Biochemist: A histidine stands out in this site, a polar ring among leucines, valines and a phenylalanine. The target is a site-specific integrase from Streptosporangiaceae, possibly just one domain of it.

Target sequence: MTASYDVKFFEITRNKSSKTPSYVVRWSVARKRSSKTYRTKALAESFLSHLRQAAKRGEAFDVDSGLPTSMIKAKDARSVLEFAQAFIEMKWPHAAAKSRDSMSDALATVLPALTKDRAGRPDARELRTILRKLLLLPEDKRSTVPQQHTAAVAWMKAASLDLANLEEAKTVRLALHALTLCLDGKAAASTTIARKRAFFHALLEYAVELCQRRPNSDPLTTSES

Starting minibinder: NPEEELEEAFEEIIEYARKKNNSPNDNIVAVLKILLALLDFMEHFTEEELEDIFDKFLERLQR

Predicted structure:
């Protein structure tokens, strides 16, 4: 990501090529031009005003997107753990008891691999316990965190990678390695791996569904385009 | 031919990611779809092959 403070704003122009006019906001970041089209002048002016306010606050603008840092923060910052919890909430009412246990167990084996390198990492057994018994249950099924596990729960919440960090090849390789670590020559591990893969695949499908909606950082990032 | 099918899936994902008006979430969705395709084809490739394929497409996506 490359950021710049070299930002120029141009006047809003009206496109009269149809019965329904549109209004174009144009600006540049490090001499790269960007534009965004709105159905009304008021919406175009509001967007331009937000860009100008960001520049006045001294924010850097991302050269590739053309957006200030504050508008990039509206990008989904939820962690893998948070998506897994939402997935559990969605699936649990419709799952048989056996499937509920399998789902929580499978995700509890994968999620520890999708964590930041942070001091104070709990041992693997404790991480699996807190995930299976506390974190990967529907909210109404979660007990109060026992004092002996408070640090481990806090660690896992803080260390869980943001979904955005999956954009990096290193993170993707860690996820694939965690799944494939058991693929190498284990027949019983083979059926366990297939189950872990299926639930991880379902989690990723759910994450795609949630992320395909535009973030609430732009008042009219619509499907018109 | 699994290699051809995987490459077709990735070409569609890269085309999606290069649409005008991309948001930050659109790039995340593209990477998630790449992961899903890799998971669908895991049985047809070695871990090393999957990593190489992923690195190639991630490099193209970032350009």
């Amino acid at each position: 990501m490359t950021a710049s403070y070299d930002v120029k704003f141009f006047e809003i122009t009206r496109n009269k090529s149809s019965k329904t006019p549109s209004y174009v906001v144009r600006w540049s970041v490090a001499r790269k031009r960007s534009s965004k089209t709105y159905r009304t002048k008021a919406l175009a002016e509001s967007f331009l005003s937000h860009l100008r306010q960001a520049a006045k606050r001294g924010e850097a603008f991302d050269v590739d997107s053309g957006l200030p840092t504050s508008m990039i923060k509206a990008k989904d910052a939820r962690s893998v753990l948070e998506f897994a919890q939402a997935f559990i909430e969605m699936k649990w009412p419709h799952a048989a008891a056996k499937s509920r246990d399998s789902m929580s167990d499978a995700l509890a084996t994968v999620l520890p691999a999708l964590t930041k390198d942070r001091a104070g990492r709990p041992d693997a057994r404790e991480l699996r316990t807190i995930l299976r018994k506390l974190l990967l249950l529907p909210e109404d099924k979660r007990s109060t965190v026992p004092q002996q596990h408070t640090a481990a729960v806090a660690w896992m919440k803080a260390a869980s990678l943001d979904l955005a960090n999956l954009e990096e090849a290193k993170t993707v390789r860690l996820a694939l390695h965690a799944l494939t670590l058991c693929l190498d020559g284990k027949a019983a591990a083979s059926t366990t791996i297939a189950r872990k893969r299926a639930f991880f695949h379902a989690l990723l499908e759910y994450a795609v569904e949630l992320c395909q909606r535009r973030p609430n950082s732009d008042p009219l990032t619509t499907s018109e385009s | 031919n699994p290699e051809e099918e995987l490459e077709e899936a990735f070409e569609e994902i890269i085309e999606y990611a290069r649409k005008k008006n991309n948001s930050p979430n659109d790039n995340i969705v593209a990477v998630l779809k790449i992961l899903l395709a890799l998971l669908d084809f895991m049985e047809h490739f070695t871990e090393e092959e999957l990593e190489d394929i992923f690195d190639k497409f991630l490099e193209r996506l970032q350009r």

How do they fit together?

Structural biologist: Every structure and binding outcome here is a prediction, with no measured affinity behind it. That histidine is the target's H201, which hydrogen-bonds to binder D40. The binder's second helix lays L32, L35, L36 and L39 along the target's stretch from F200 to V208, while its third helix faces target A169 to H177. Numbers above 63 always mean target residues, and lower ones mean the binder unless I say otherwise. Each mutant is compared with the template, the best design so far.

Biochemist: What does D55K do?

Structural biologist: It outperforms the starting design in silico and becomes the template. Position 55, on the third helix, only grazes A169 before and after. Elsewhere, M42 and L50 gain packing on L176 and E51 on A169, while I28, V31 and L58 lose contacts. A positive charge may suit the nearby acidic E167 and E168, though no direct pairing appears.

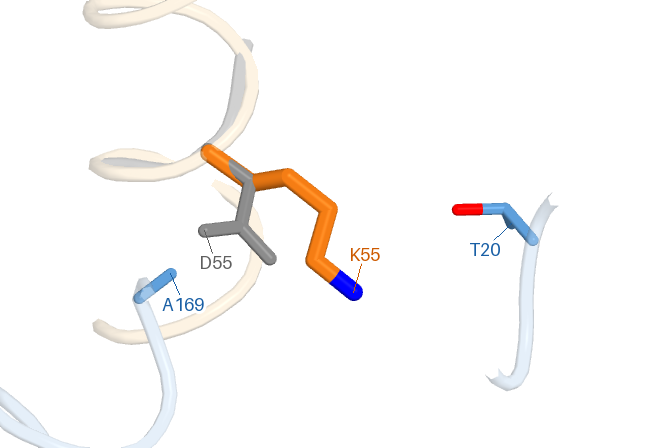
D55K near target T20 and A169, with the old binder laid onto the new pose; old side chains are gray, new ones orange and target residues blue. Each close-up shows one of several predicted models, with close polar atoms joined by dashes; only those that persist from model to model count as bonds in the text.

Biochemist: And L32F+L36Q+D40E+M42L, all on the second helix?

Structural biologist: This mutant underperforms badly in silico. F32 reaches beyond A207 and V208 to L163, L166 and L204, Q36 adds hydrogen bonds to E205 and the H201 backbone, and E40 still bonds to H201. However, L42 loses L179 and the whole binder shifts. The bulky ring may be displacing the helix, but no mutation can be singled out.

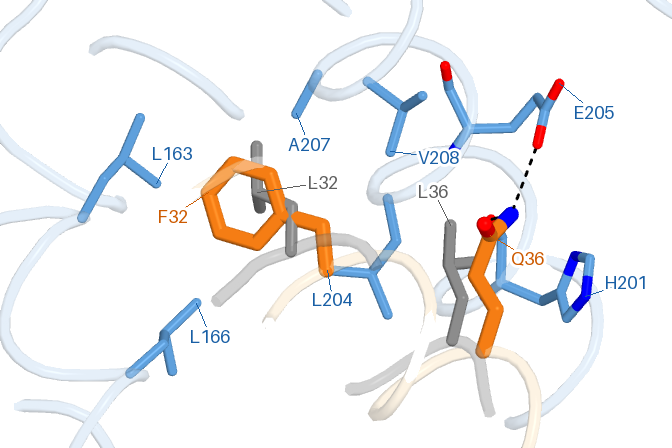
L32F and L36Q among target L163, L166, H201, L204, E205, A207 and V208.

Biochemist: What about Q62N, near the binder's end?

Structural biologist: It ties with the template in silico, so it is not kept. Glutamine brushes E167 and target L43, and the shorter asparagine has no lasting contact. There seems little to lose here.

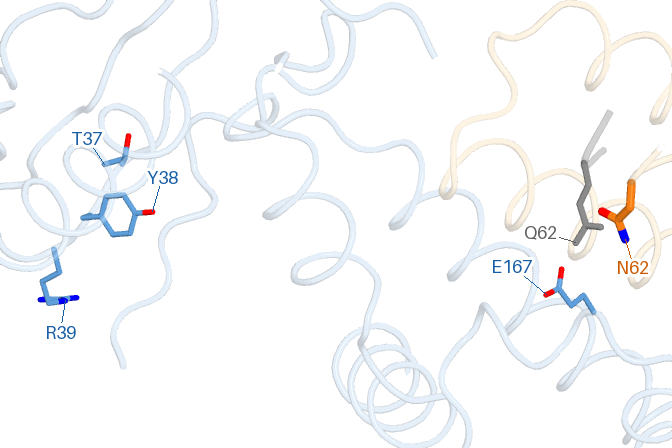
Q62N with target T37, Y38, R39 and E167.

Biochemist: How does V31L+L36M fare?

Structural biologist: It outperforms the template in silico, and both mutations carry forward. V31 only skims L163 and L166, whereas the longer leucine settles against L166 and E167. M36 keeps leucine's partners, H201, L204 and E205. I28 and F54 gain contacts, while V29, L35 and E51 lose some. Better filling at 31 is a plausible reason, though the flexible methionine could contribute.

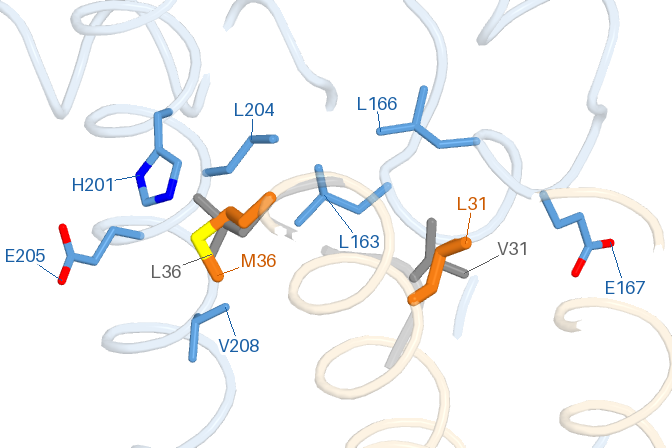
V31L and L36M beside target L163, L166, E167, H201, L204, E205 and V208.

Biochemist: L39Q+E48I?

Structural biologist: In silico, it underperforms by a wide margin. L39 nestles among L176, R197, F200 and H201. Glutamine hydrogen-bonds with R197 and reaches L179, but leaves L176; the binder shifts, and the bond from D40 to H201 disappears. I48 loses only a glancing contact with R173. I suspect the polar amide in a greasy pocket, although the mutations come together.

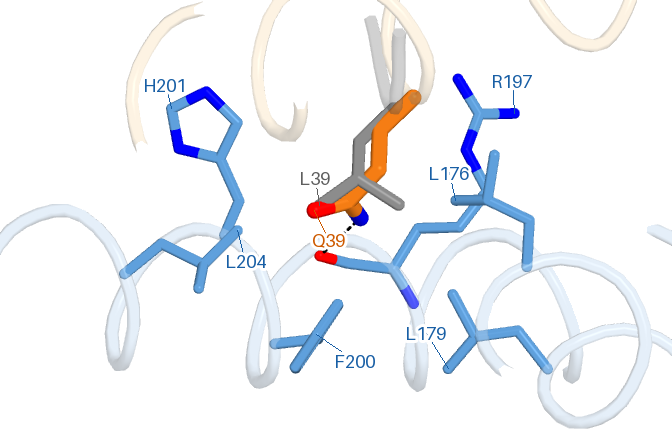
L39Q amid target L176, L179, R197, F200, H201 and L204.

Biochemist: What happens with L35K+D40S?

Structural biologist: It underperforms severely in silico, with no reliable docking arrangement. In the template, L35 rests on L166 and V172, and D40 bonds to H201. Lysine would bring a charge into a nonpolar patch, and serine may not reach the histidine. Either could be responsible.

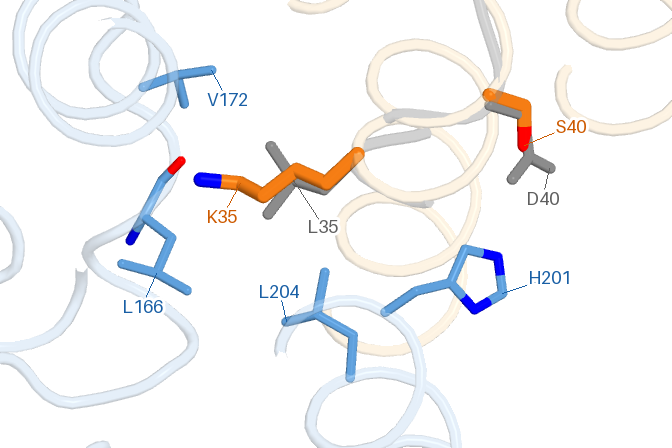
L35K and D40S laid onto the earlier pose, with target L166, V172, H201 and L204.

Biochemist: And L35I alone?

Structural biologist: It matches the template in silico and is not adopted. Isoleucine keeps L166 and V172 and adds L204, while E47 picks up R173. The patch apparently accepts either hydrophobic shape.

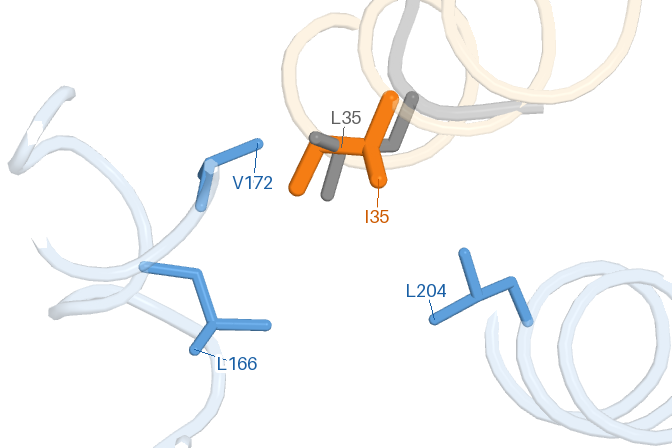
L35I against target L166, V172 and L204.

Biochemist: What do you see for N25Q+M36F+D40Q+L58F?

Structural biologist: A mutant that greatly underperforms in silico. Q25 gives up asparagine's hydrogen bond to the C211 backbone and lies against R214. F36 loses L204, and Q40 hardly reaches H201. F58 stays on E167, but Q62's hydrogen bond to that glutamate, present in this template, goes. The lost polar anchors may matter, though their share cannot be separated from that of the rings.

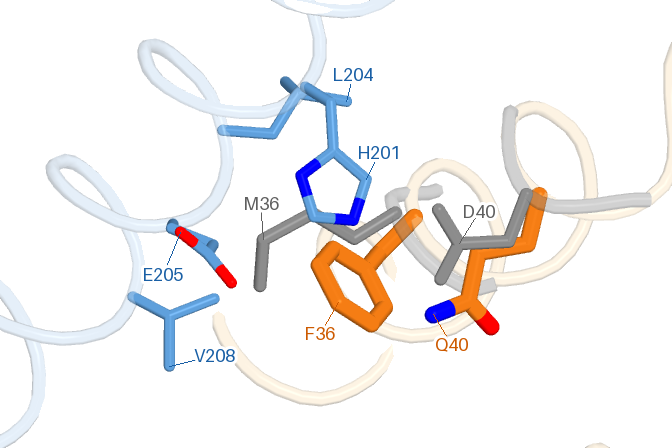
M36F and D40Q near target H201, L204, E205 and V208.

Biochemist: What is the effect of M42N?

Structural biologist: It performs on a par with the template in silico, and methionine stays. M42 lies against L176, L179 and R197, while asparagine retains only R197. Shedding that packing costs nothing evident, which suggests a forgiving spot at the end of the helix.

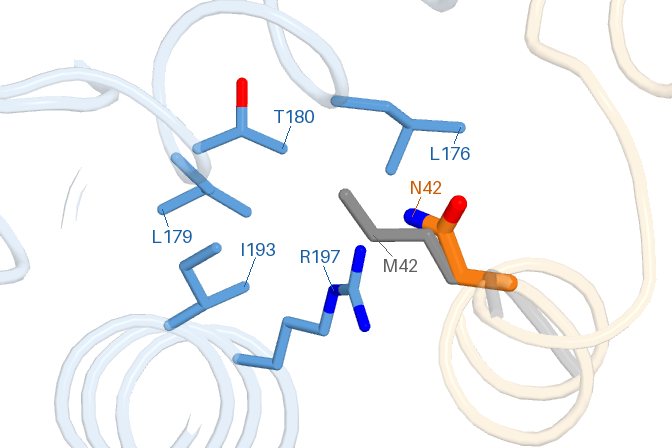
M42N with target L176, L179, T180, I193 and R197.

Biochemist: How about D26A+L32K+L39K+E48Q?

Structural biologist: This one underperforms heavily in silico, and the binder cannot be placed with confidence. D26 and E48 have little or no target contact in the template. L32, however, sits against L163, A207 and V208, and L39 fills the pocket by F200. Burying lysines there is the likeliest problem, since charged groups are costly to strip of water.

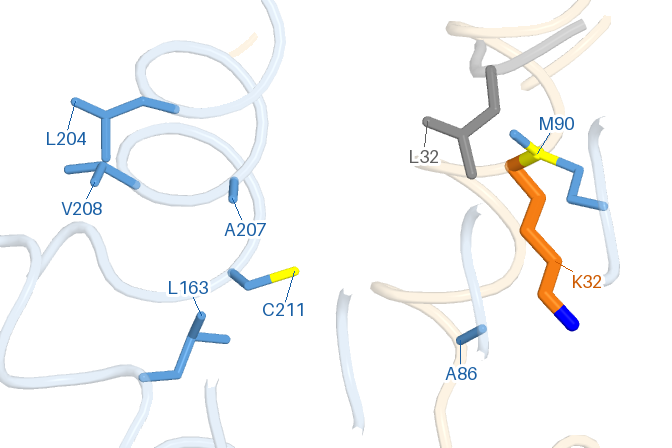
L32K among target A86, M90, L163, L204, A207, V208 and C211.

Biochemist: M36E+L39F?

Structural biologist: It falls far behind, underperforming in silico with no dependable pose. Glutamate would replace methionine's packing on H201, L204 and E205 with a negative charge beside that acidic residue. Phenylalanine could also crowd the pocket that L39 occupies. Both explanations remain open.

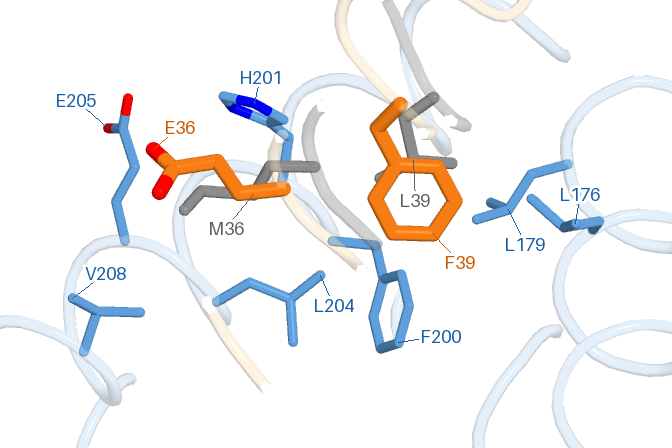
M36E and L39F with target L176, L179, F200, H201, L204, E205 and V208.

Biochemist: Does K55R change anything?

Structural biologist: It draws level in silico, so lysine remains. Both side chains lie against A169 in this setting, and P24 gains a contact with A74. Either long, positive residue seems to serve.

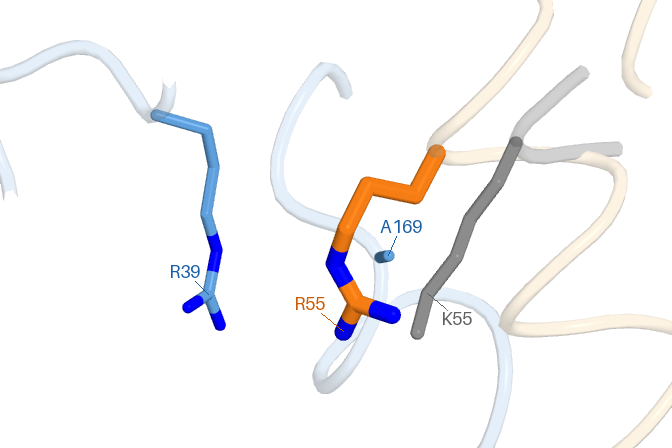
K55R beside target R39 and A169.

Biochemist: And L58V, on the third helix?

Structural biologist: The mutant outperforms in silico and takes over as the template. Valine packs against E167 just as leucine does, while L35 trades L166 for L204. A smaller side chain might let the helices settle differently, but the contacts do not clearly explain the gain.

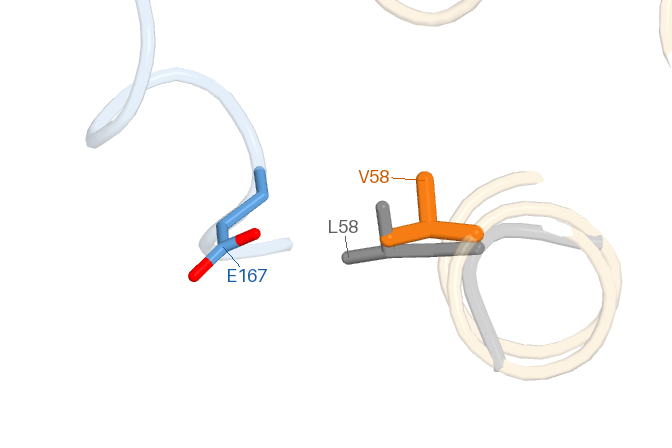
L58V next to target E167, with the old binder laid onto the new pose.

Biochemist: What does L35I do on this template?

Structural biologist: It makes no real difference in silico and is left out. Isoleucine holds V172 and L204 and recovers L166, and E47 again meets R173. Touching more of the patch is evidently not enough by itself.

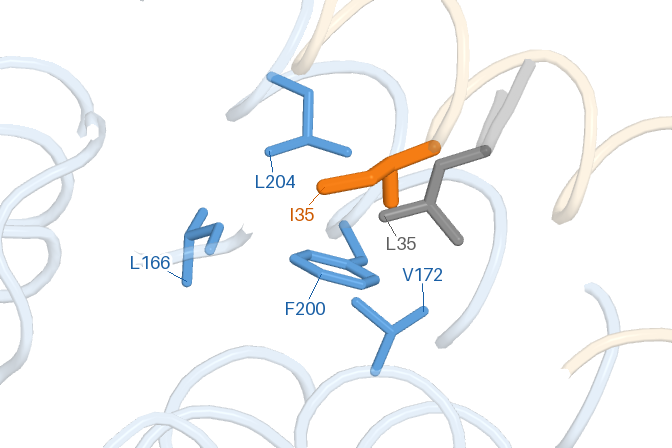
L35I among target L166, V172, F200 and L204.

Biochemist: What about E48D?

Structural biologist: The result is even in silico, and the template stands. Aspartate turns a fleeting contact with R173 into a salt bridge, and E47 forms one too. Such pairs may add little when water competes for the charges.

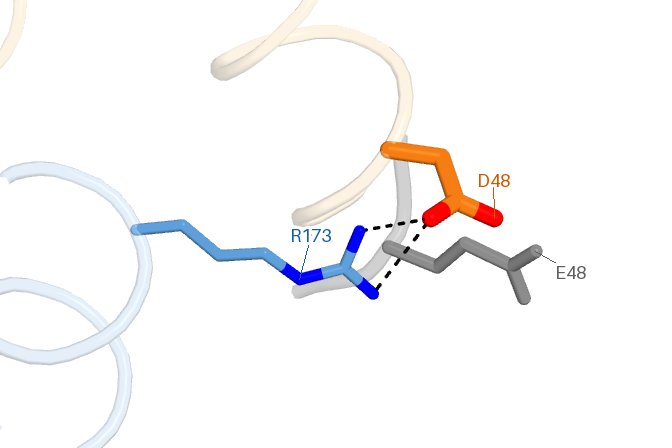
E48D facing target R173.

Biochemist: And L32E?

Structural biologist: It underperforms drastically in silico, leaving no trustworthy pose. Here a single mutation is responsible: the leucine against L163, A207 and V208 becomes a carboxylate. Those side chains offer a charge no partner, which fits the outcome of the mutant carrying L32K too.

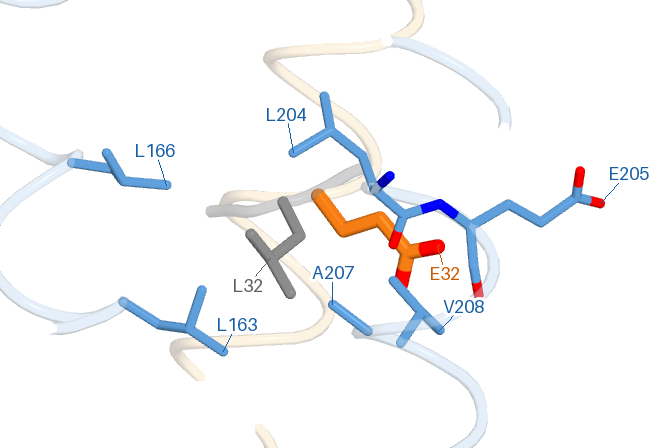
L32E laid onto the earlier pose, with target L163, L166, L204, E205, A207 and V208.

Biochemist: How does E8A+V29I+L35I+Q62N come out?

Structural biologist: It outperforms in silico, and the whole set enters the template. I29 adds C211 to valine's contact with Q212, I35 adds L166, and N62 preserves the hydrogen bond to E167. Position 8, on the first helix, stays clear of the target. L35I and Q62N were each neutral alone, the latter on an earlier template, so V29I is an appealing explanation. E8A or the combination could also account for it.

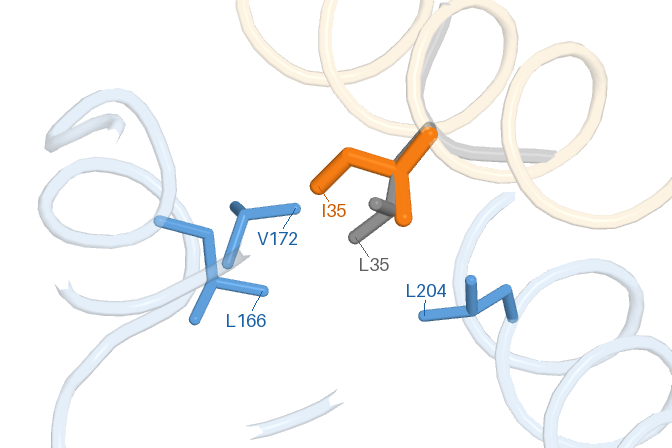
L35I with target L166, V172 and L204, the old binder laid onto the new pose.

Biochemist: And N21D+P24M+I28T+I35V?

Structural biologist: It underperforms in silico and is not kept. D21, in a loop, loses a faint contact with target S35. M24 abandons proline's packing on L67 and K75, T28 keeps A164 but loses K75 and L163, and V35 retains only L204. Thinner hydrophobic packing probably explains the decline, without pointing to one position.

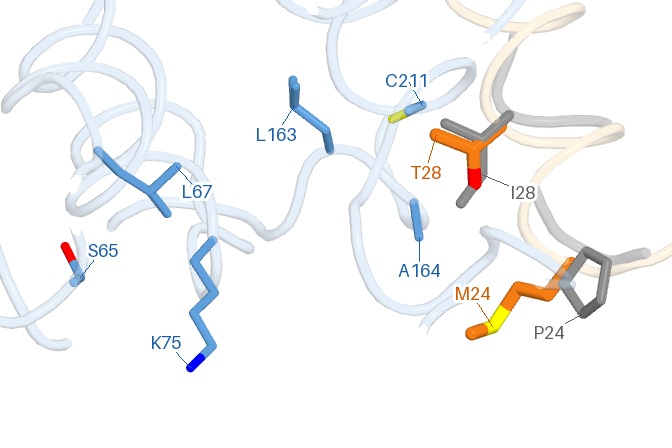
P24M and I28T near target S65, L67, K75, L163, A164 and C211.

Biochemist: Which design is best overall?

Structural biologist: The one carrying E8A+V29I+V31L+L35I+L36M+D55K+L58V+Q62N. It far outperforms the starting design in silico, with a confidently predicted interface.

Final sequence: NPEEELEAAFEEIIEYARKKNNSPNDNIIALLKIIMALLDFMEHFTEEELEDIFKKFVERLNR

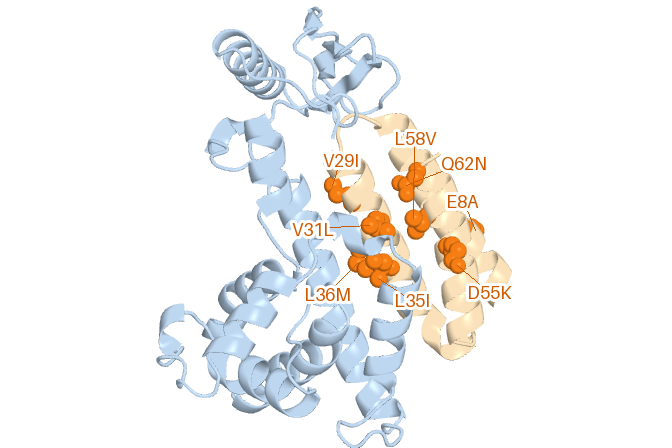
The final complex, with the target pale blue, the binder pale orange and side chains that differ from the start as orange spheres.

Biochemist: So what does this target want from a binder?

Structural biologist: The predictions favor a hydrophobic face on the second helix: leucine at 32 against L163, A207 and V208, leucine or isoleucine at 35 by V172, methionine or leucine at 36 over L204, and leucine at 39 beside F200. P24, I28, I29 and L31 extend that face, and N25 and D40 flank it with hydrogen bonds to the C211 backbone and H201.

On the third helix, they favor lysine or arginine at 55 and valine over leucine at 58, with F54 on V172, E47 bonded to H177 and E51 paired with R173. Positions 42, 48 and 62 look tolerant.

Avoid charge in the hydrophobic face, most clearly at 32. Aromatic rings or polar replacements at 32, 36 and 39 also look risky, though that evidence comes from combined mutations. Extra hydrogen bonds or salt bridges alone are no guarantee of better predicted binding.